Client: The target is a bacterial cupin domain-containing protein, or possibly one domain of it. Where does my 88-residue minibinder sit on it?

Target sequence: MKITRFSTTSEGVSRFSEVEIPTLNERKDAEGHVLRLSNAYASPSVLFAELPEGMSQDWHNAPARQIVVVLSGTLEVEVADKQTLRWGPGGAFLADDVTGKGHLTRSIGGPVRVMFAPLPPNFDITKWM

Starting binder sequence: HLSPEERKEAKEAEALRLAEERQEIGLNYQQMYFQAVWEQAEARKEGGEAALEKYKVAGMLAKEAQKRYKYMMESHDARSKRVLAEYD

In silico complex, binder last:
Amino acid sequence: MKITRFSTTSEGVSRFSEVEIPTLNERKDAEGHVLRLSNAYASPSVLFAELPEGMSQDWHNAPARQIVVVLSGTLEVEVADKQTLRWGPGGAFLADDVTGKGHLTRSIGGPVRVMFAPLPPNFDITKWM
Amino acid sequence: HLSPEERKEAKEAEALRLAEERQEIGLNYQQMYFQAVWEQAEARKEGGEAALEKYKVAGMLAKEAQKRYKYMMESHDARSKRVLAEYD
């Protein structure tokens, strides 16, 4: 499963990249349905937020290495050099710029509902690269 | 006297403890920030003079939470580097 990540470069700015959440194996259930599963990852807490229409959060860092899932609305992130990406409902990404200049976050065209799920503090990102 | 192996294990344990602290600090301020954003949005829906003041206060609280978070994280990162360097 591939998702976008944004993280801090050696230059101290955030840039987009792609990571792959590995699957251990395909599993068939008792009815023959094929399942593709990752490892289970602990999350110390899960936070749900509704960002109001027109919200623009100025340059900030990810508070933790965390998965973000857009539940409704459209979320925009801007990193260095005005590079931007948007996610609609069902979009997921890894916010990983815990140091450096950080990124901008915006609600586009209406309010946005999101879920934040931090990865374990000792998570080894090289396993997704 | 710690052996090289024991010193490595001690450093890894301290690094994990510091990383856990860092994550807790960040997540606490994330909750504070979005709580202020929710309060600002609720005041916006209310309207009127009292709601305008609540809107302004909530907006200021959100900005101050973000500034404090940045300071707290930078301070923690600097301390973590100093602490871990003692194991080298």
């Amino acid at each position: 499963m591939k998702i976008t990540r944004f993280s801090t470069t050696s230059e101290g700015v955030s840039r987009f990249s792609e990571v792959e959440i590995p699957t251990l194996n395909e599993r068939k259930d008792a009815e023959g349905h094929v399942l593709r599963l990752s490892n289970a990852y602990a999350s110390p807490s899960v936070l749900f937020a509704e960002l109001p229409e027109g919200m623009s959060q100025d340059w900030h860092n990810a508070p933790a290495r965390q998965i973000v899932v857009v539940l409704s609305g459209t979320l925009e992130v801007e990193v260095a050099d005005k590079q931007t990406l948007r996610w609609g409902p069902g979009g997921a990404f890894l916010a990983d710029d815990v140091t450096g200049k950080g990124h901008l976050t915006r609600s586009i065209g209406g309010p946005v509902r999101v879920m934040f799920a931090p990865l374990p503090p000792n998570f080894d990102i090289t396993k997704w690269m | 006297h710690l052996s090289p192996e024991e010193r490595k294990e001690a450093k890894e344990a301290e690094a994990l403890r510091l990383a856990e602290e860092r994550q807790e600090i960040g997540l606490n301020y994330q909750q504070m920030y979005f709580q202020a954003v929710w309060e600002q949005a609720e005041a916006r829906k209310e309207g009127g003079e009292a709601a305008l003041e609540k809107y302004k206060v909530a907006g200021m609280l959100a900005k101050e939470a973000q500034k404090r978070y940045k300071y707290m994280m930078e301070s923690h990162d600097a301390r973590s580097k100093r602490v871990l360097a003692e194991y080298d």

Consultant: The site combines hydrophobic strand residues of the target, including L47, L51, F116 and P118, with loops around P52, Q57 to A64, V98 to G100, and L119 to N122. The binder meets it with helices 1 and 2. Every structure and outcome here is inferred by computation, and none is measured. Each variant is compared with the parent sequence, meaning the best design up to that point.

Client: Binder F34, in helix 1, rests against target L51 and F116. What does F34I do?

Consultant: It is predicted to be neutral, so the parent sequence stays. Isoleucine keeps both partners and adds target A49. Elsewhere, binder K70 gains a hydrogen bond to target N61, while binder Y69 loses target A62 and P63. A branched hydrophobic side chain seems able to stand in for the ring.

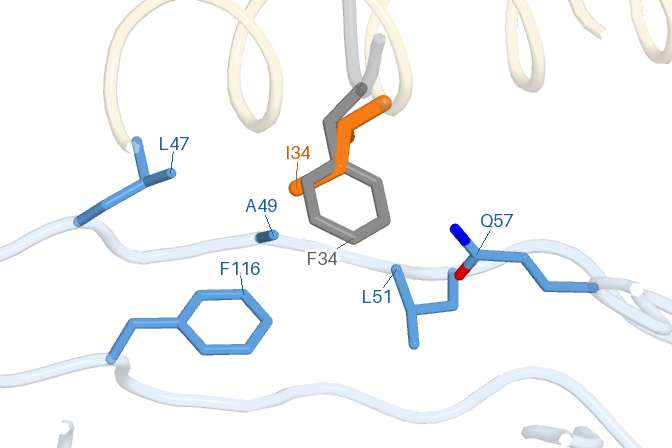
F34I is shown with the old side chain in gray, the new one in orange, and target L47, A49, L51, Q57 and F116 in blue. Each close-up shows one of several predicted models, with close polar atoms joined by dashes; the description keeps to bonds found in a majority of the models.

Client: Binder W38, also in helix 1, only grazes target E50. How does W38H fare?

Consultant: It comes out ahead in the prediction and becomes the parent sequence. Histidine makes no lasting contact with the target, so the contacts don't explain the gain. Removing a bulky, little-used ring from the edge of the interface may help.

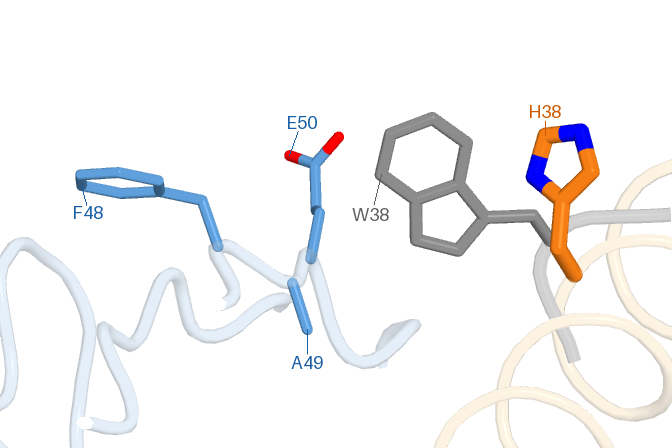
W38H is shown beside target F48, A49 and E50.

Client: Binder G26 in helix 1 brushes target P63. What about G26Y?

Consultant: The modelled interface deteriorates sharply, and glycine stays. The variant cannot be placed reliably on the target, so there are no new contacts to describe. Probably the helix passes too close to the target here to accommodate a tyrosine ring.

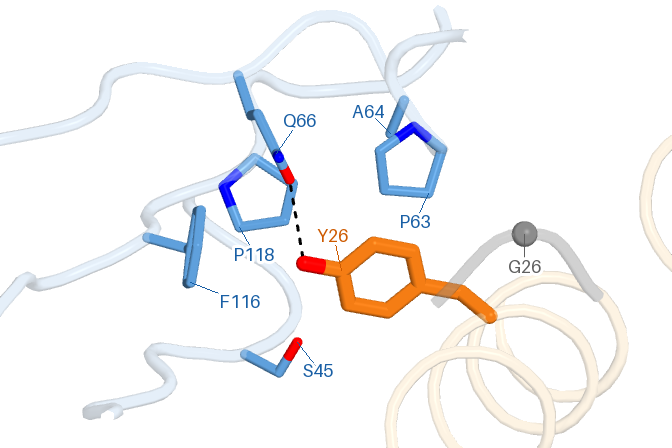
G26Y is shown with target S45, P63, A64, Q66, F116 and P118.

Client: In helix 2, binder M73 has no consistent partner on the target. What happens with M73F?

Consultant: It ranks lower and is dropped. Phenylalanine makes only glancing contact with target P63 and V98, while binder Y69 loses its hydrogen bond to the backbone of target A62. The rigid ring may disturb its surroundings where flexible methionine can adapt.

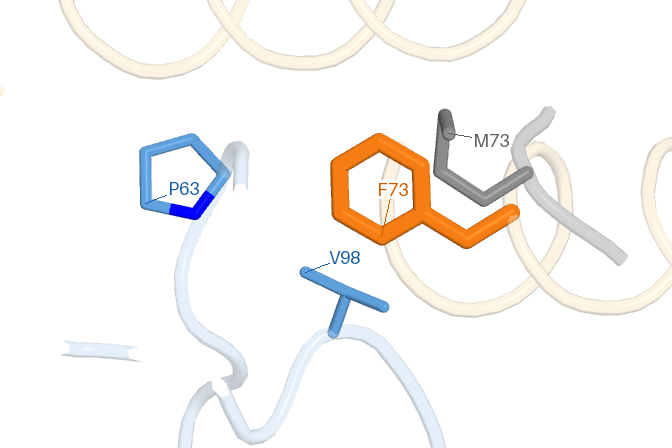
M73F is shown near target P63 and V98.

Client: Binder A41 in helix 1 lies against target P52. How does A41T compare?

Consultant: The prediction is essentially unchanged, and alanine stays. Threonine meets the same proline. Binder K70 gains a hydrogen bond to target N61, and binder Q23 loses contact with target A64. There appears to be room for a slightly larger side chain, but no reward for it.

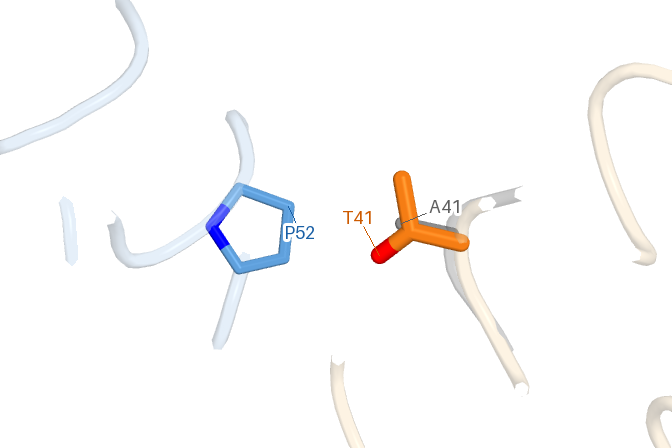
A41T is shown next to target P52.

Client: Binder E9, early in helix 1, doesn't engage the target. What does E9A give?

Consultant: It ranks level with the parent sequence and is not kept. Alanine finds no partner either, which suggests that this position lies outside the interface.

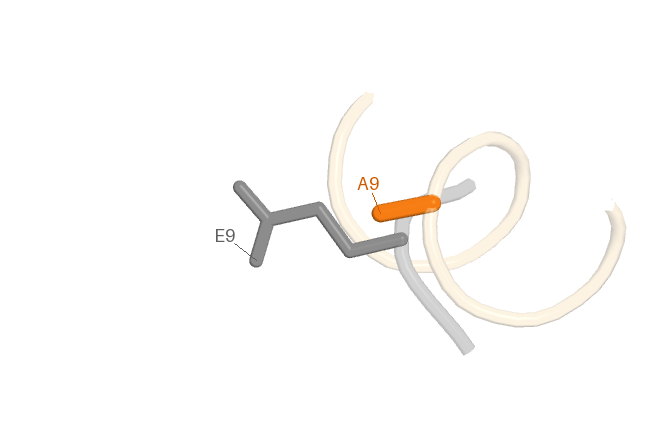
E9A is shown with no target residue close enough to draw.

Client: Binder E24 in helix 1 also lacks a regular target partner. What if E24R reverses its charge?

Consultant: That replacement is predicted to be neutral, so glutamate remains. Arginine doesn't engage the target either. Binder K70 gains a hydrogen bond to target N61, while binder Q23 and Y69 lose their packing with target A64 and P63, respectively. Charge here seems to matter little.

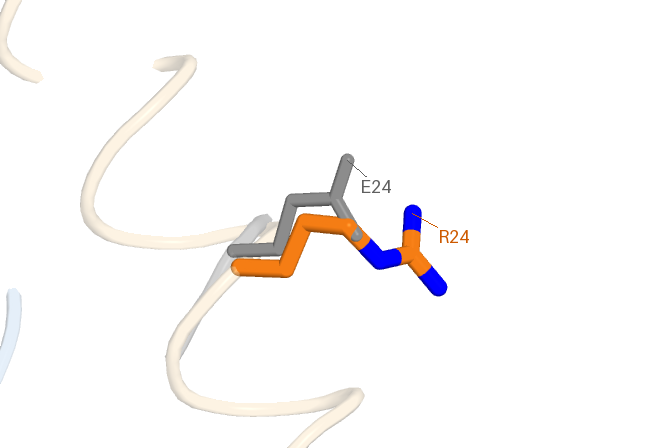
E24R is shown without target residues, as none is near enough.

Client: Binder E20 in helix 1 sits against target P121. And E20Y?

Consultant: It comes out about even and is not carried forward. Tyrosine still covers P121. Binder Y69 gains a hydrogen bond to the backbone of target N61, and binder Q31 loses target L47. Aromatic rings often pair well with proline, but here the methylene groups of glutamate apparently serve equally well.

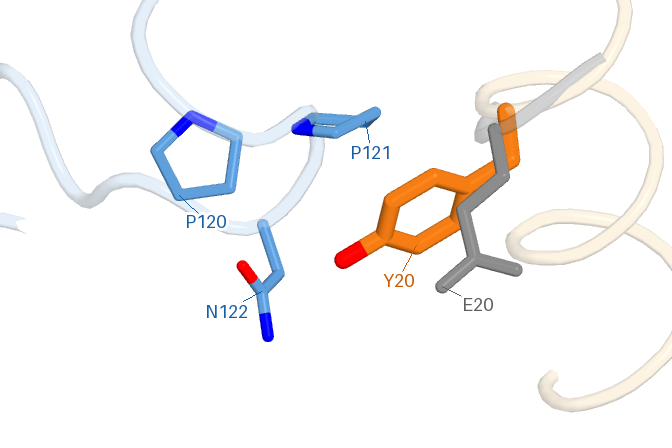
E20Y is shown with target P120, P121 and N122.

Client: Back at binder F34, which contacts target L51 and F116, what does F34A do?

Consultant: It makes a poorer predicted binder, so phenylalanine stays. Alanine loses both contacts. Binder Q30 gains a hydrogen bond to target Q66, but binder Y69 loses its bond to the backbone of target A62. Since isoleucine is tolerated, the likely requirement is enough hydrophobic bulk to reach the strands, aromatic or not.

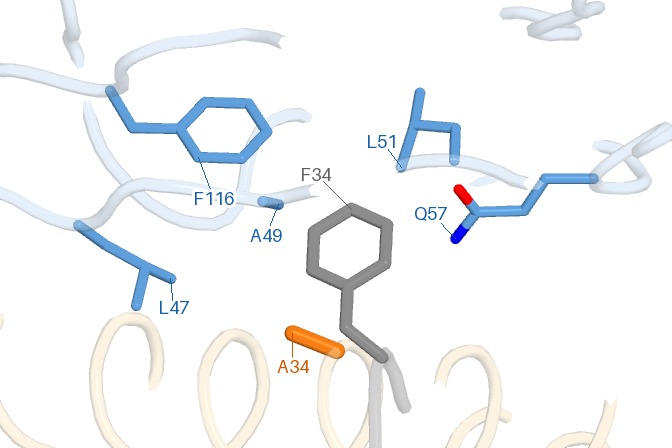
F34A is shown with target L47, A49, L51, Q57 and F116.

Client: Binder L27 in helix 1 nestles against target A64 and P118. How does L27T do?

Consultant: It falls behind in the prediction, and leucine is retained. Threonine only skims target S45 and P63, and target P121 gains contact with binder L16 while losing binder E20. A shorter, more polar side chain probably cannot fill the nonpolar patch that leucine occupies.

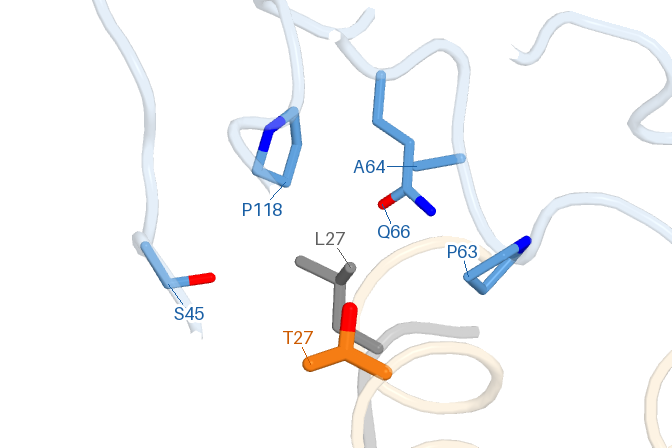
L27T is shown among target S45, P63, A64, Q66 and P118.

Client: Binder D77 in helix 2 has marginal contact with target T99. What is the result of D77A?

Consultant: It is predicted to be deleterious and is set aside. Alanine no longer reaches the target, though losing so faint a contact hardly explains the result. The aspartate's charge or polarity may contribute indirectly.

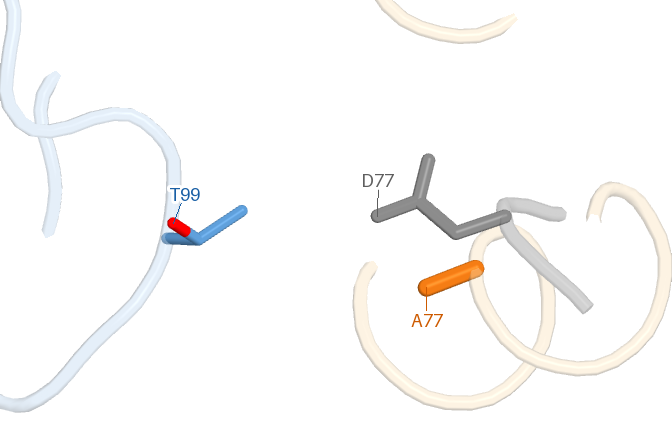
D77A is shown beside target T99.

Client: Binder K70 in helix 2 just reaches target G100. What about K70A?

Consultant: The variant ranks about the same, so lysine stays. Alanine has no stable target contact, while binder Q66 picks up packing with target H60. The lysine looks dispensable, consistent with the neutral outcomes of the variants in which it bonds to target N61.

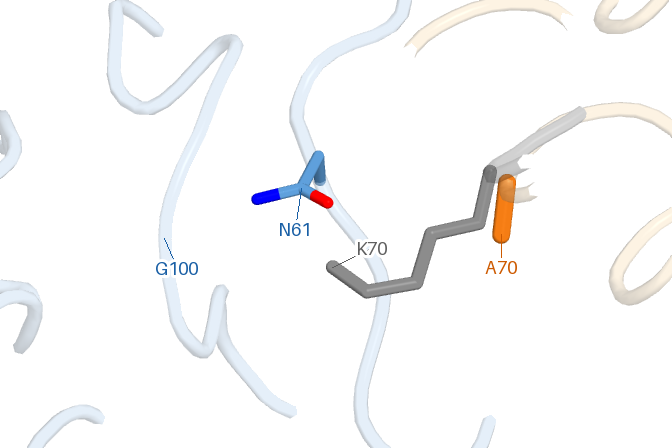
K70A is shown with target N61 and G100.

Client: Returning to binder D77 and its light contact with target T99, how does D77Y fare?

Consultant: It ranks lower, and aspartate stays. Tyrosine does settle against T99, and binder L16 and Y29 gain contact with target P121 and P63, respectively. However, binder R22 loses its packing and backbone hydrogen bond with target V98, and binder Q23 loses target A64. With both a small and a large replacement behind, the likely lesson is that aspartate itself matters, perhaps through its charge.

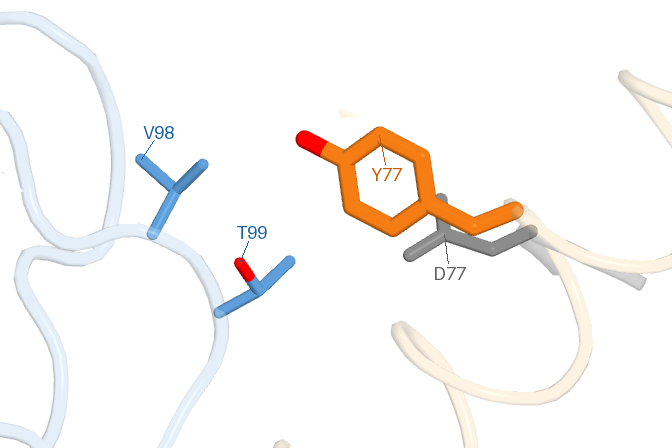
D77Y is shown near target V98 and T99.

Client: Binder Q66 in helix 2 hydrogen-bonds to the backbone of target D58 and W59. What does Q66H do?

Consultant: The modelled interface deteriorates, so glutamine is kept. Histidine holds the W59 bond and lies against target H60, but the D58 bond is gone, and binder A19 loses target P121. Glutamine's flexible amide, able to donate and accept hydrogen bonds, probably matches this loop's backbone better than a ring does.

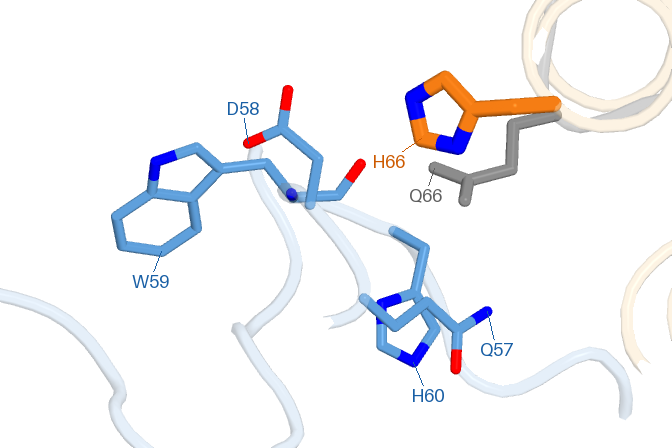
Q66H is shown along target Q57, D58, W59 and H60.

Client: Binder Y69 in helix 2 contacts target N61 and P63 and hydrogen-bonds to the backbone of target A62. And Y69R?

Consultant: The modelled interface improves, and the parent sequence now carries W38H/Y69R. Arginine bonds to the backbone of N61 and still lies against P63. Binder Q66 gains a hydrogen bond to target Q57 and contact with target H60, while binder A19 loses target P121. Arginine's long arm can cover a proline while its tip reaches a backbone carbonyl, which may seat helix 2 better along this loop.

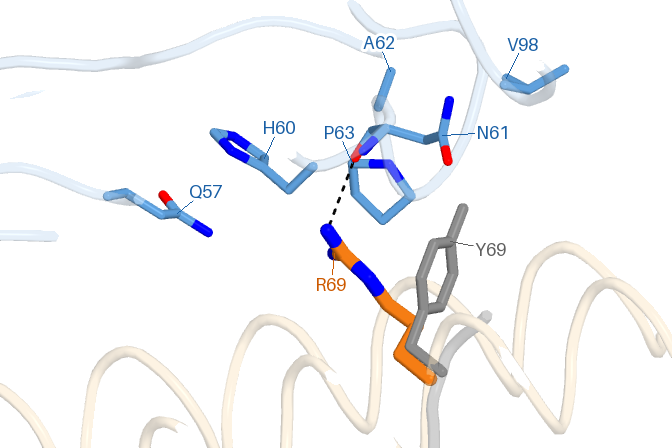
Y69R is shown with target Q57, H60, N61, A62, P63 and V98.

Client: In this parent sequence, binder M73 lightly touches target P63. How does M73F do here?

Consultant: It comes out behind in the prediction, so methionine remains. Phenylalanine now presses against P63. Binder Q66 gains packing with target Q57 but loses target H60 and the backbone bond to target W59, and binder L27 loses target A64. In both backgrounds the ring costs a hydrogen bond to this loop's backbone, suggesting that it shifts the fit of helix 2.

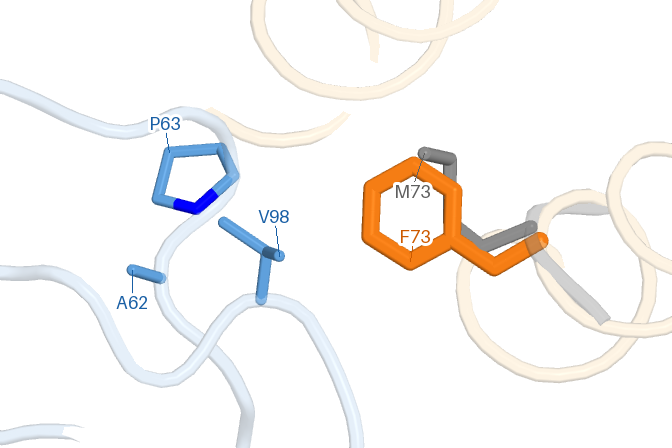
M73F is shown with target A62, P63 and V98.

Client: Binder G26 still grazes target P63. What does G26Y do alongside W38H/Y69R?

Consultant: It gives a far poorer predicted binder and is discarded. Again no trustworthy bound arrangement emerges. The repeat supports the inference that a large side chain has no room here.

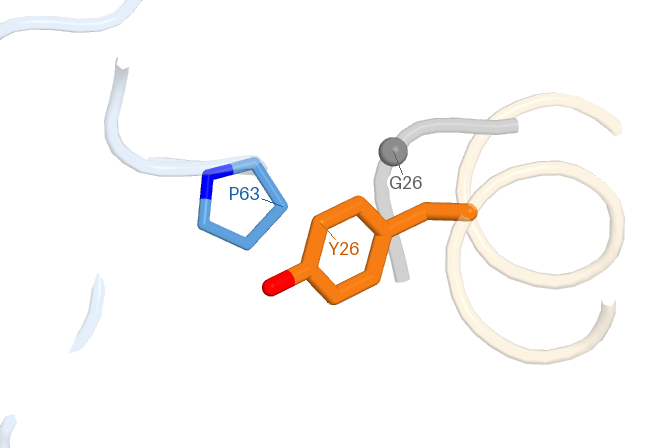
G26Y is shown next to target P63.

Client: Which design is best overall?

Consultant: W38H/Y69R, which ranks far higher than the starting design and has a confidently predicted interface.

Final binder sequence: HLSPEERKEAKEAEALRLAEERQEIGLNYQQMYFQAVHEQAEARKEGGEAALEKYKVAGMLAKEAQKRRKYMMESHDARSKRVLAEYD

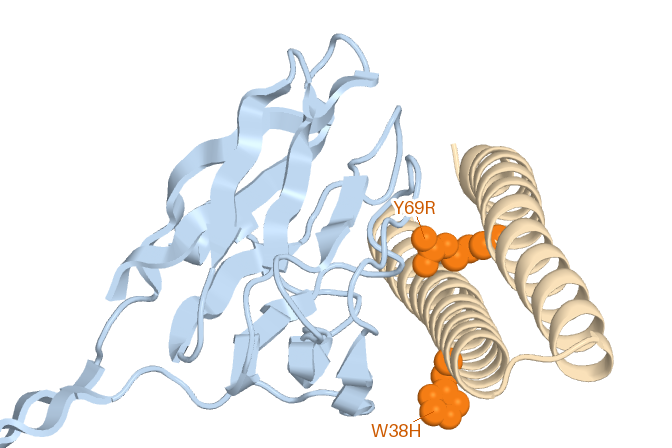
The whole final complex is shown with the target in pale blue, the binder in pale orange, and the side chains changed by W38H/Y69R as orange spheres.

Client: So what does this target want from a binder?

Consultant: On helix 1, the predictions favor hydrophobic bulk: leucine at binder position 27 against target A64 and P118, and phenylalanine or isoleucine at 34 against target L51 and F116. They also favor glycine over tyrosine at 26 and histidine over tryptophan at 38. Binder R22 and Q23 bond to the backbone of target V98 and L119, respectively, and binder L16, Q30, Y33 and V37 add packing, though no variant tests these positions.

On helix 2, they favor long, flexible hydrogen-bonding side chains facing the target loop from Q57 to P63, namely glutamine at binder position 66 and arginine at 69, with M73 and D77 left in place. Binder positions 9, 20, 24, 41 and 70 tolerate the replacements tried, without gain.

The predictions disfavor a bulky ring at binder position 26 most of all, and also alanine at 34, threonine at 27, histidine at 66, phenylalanine at 73, and alanine or tyrosine at 77. At 73 and 77, added aromatic packing comes with lost hydrogen bonds to the target's backbone, so a new contact is best judged by what happens across the whole modelled interface.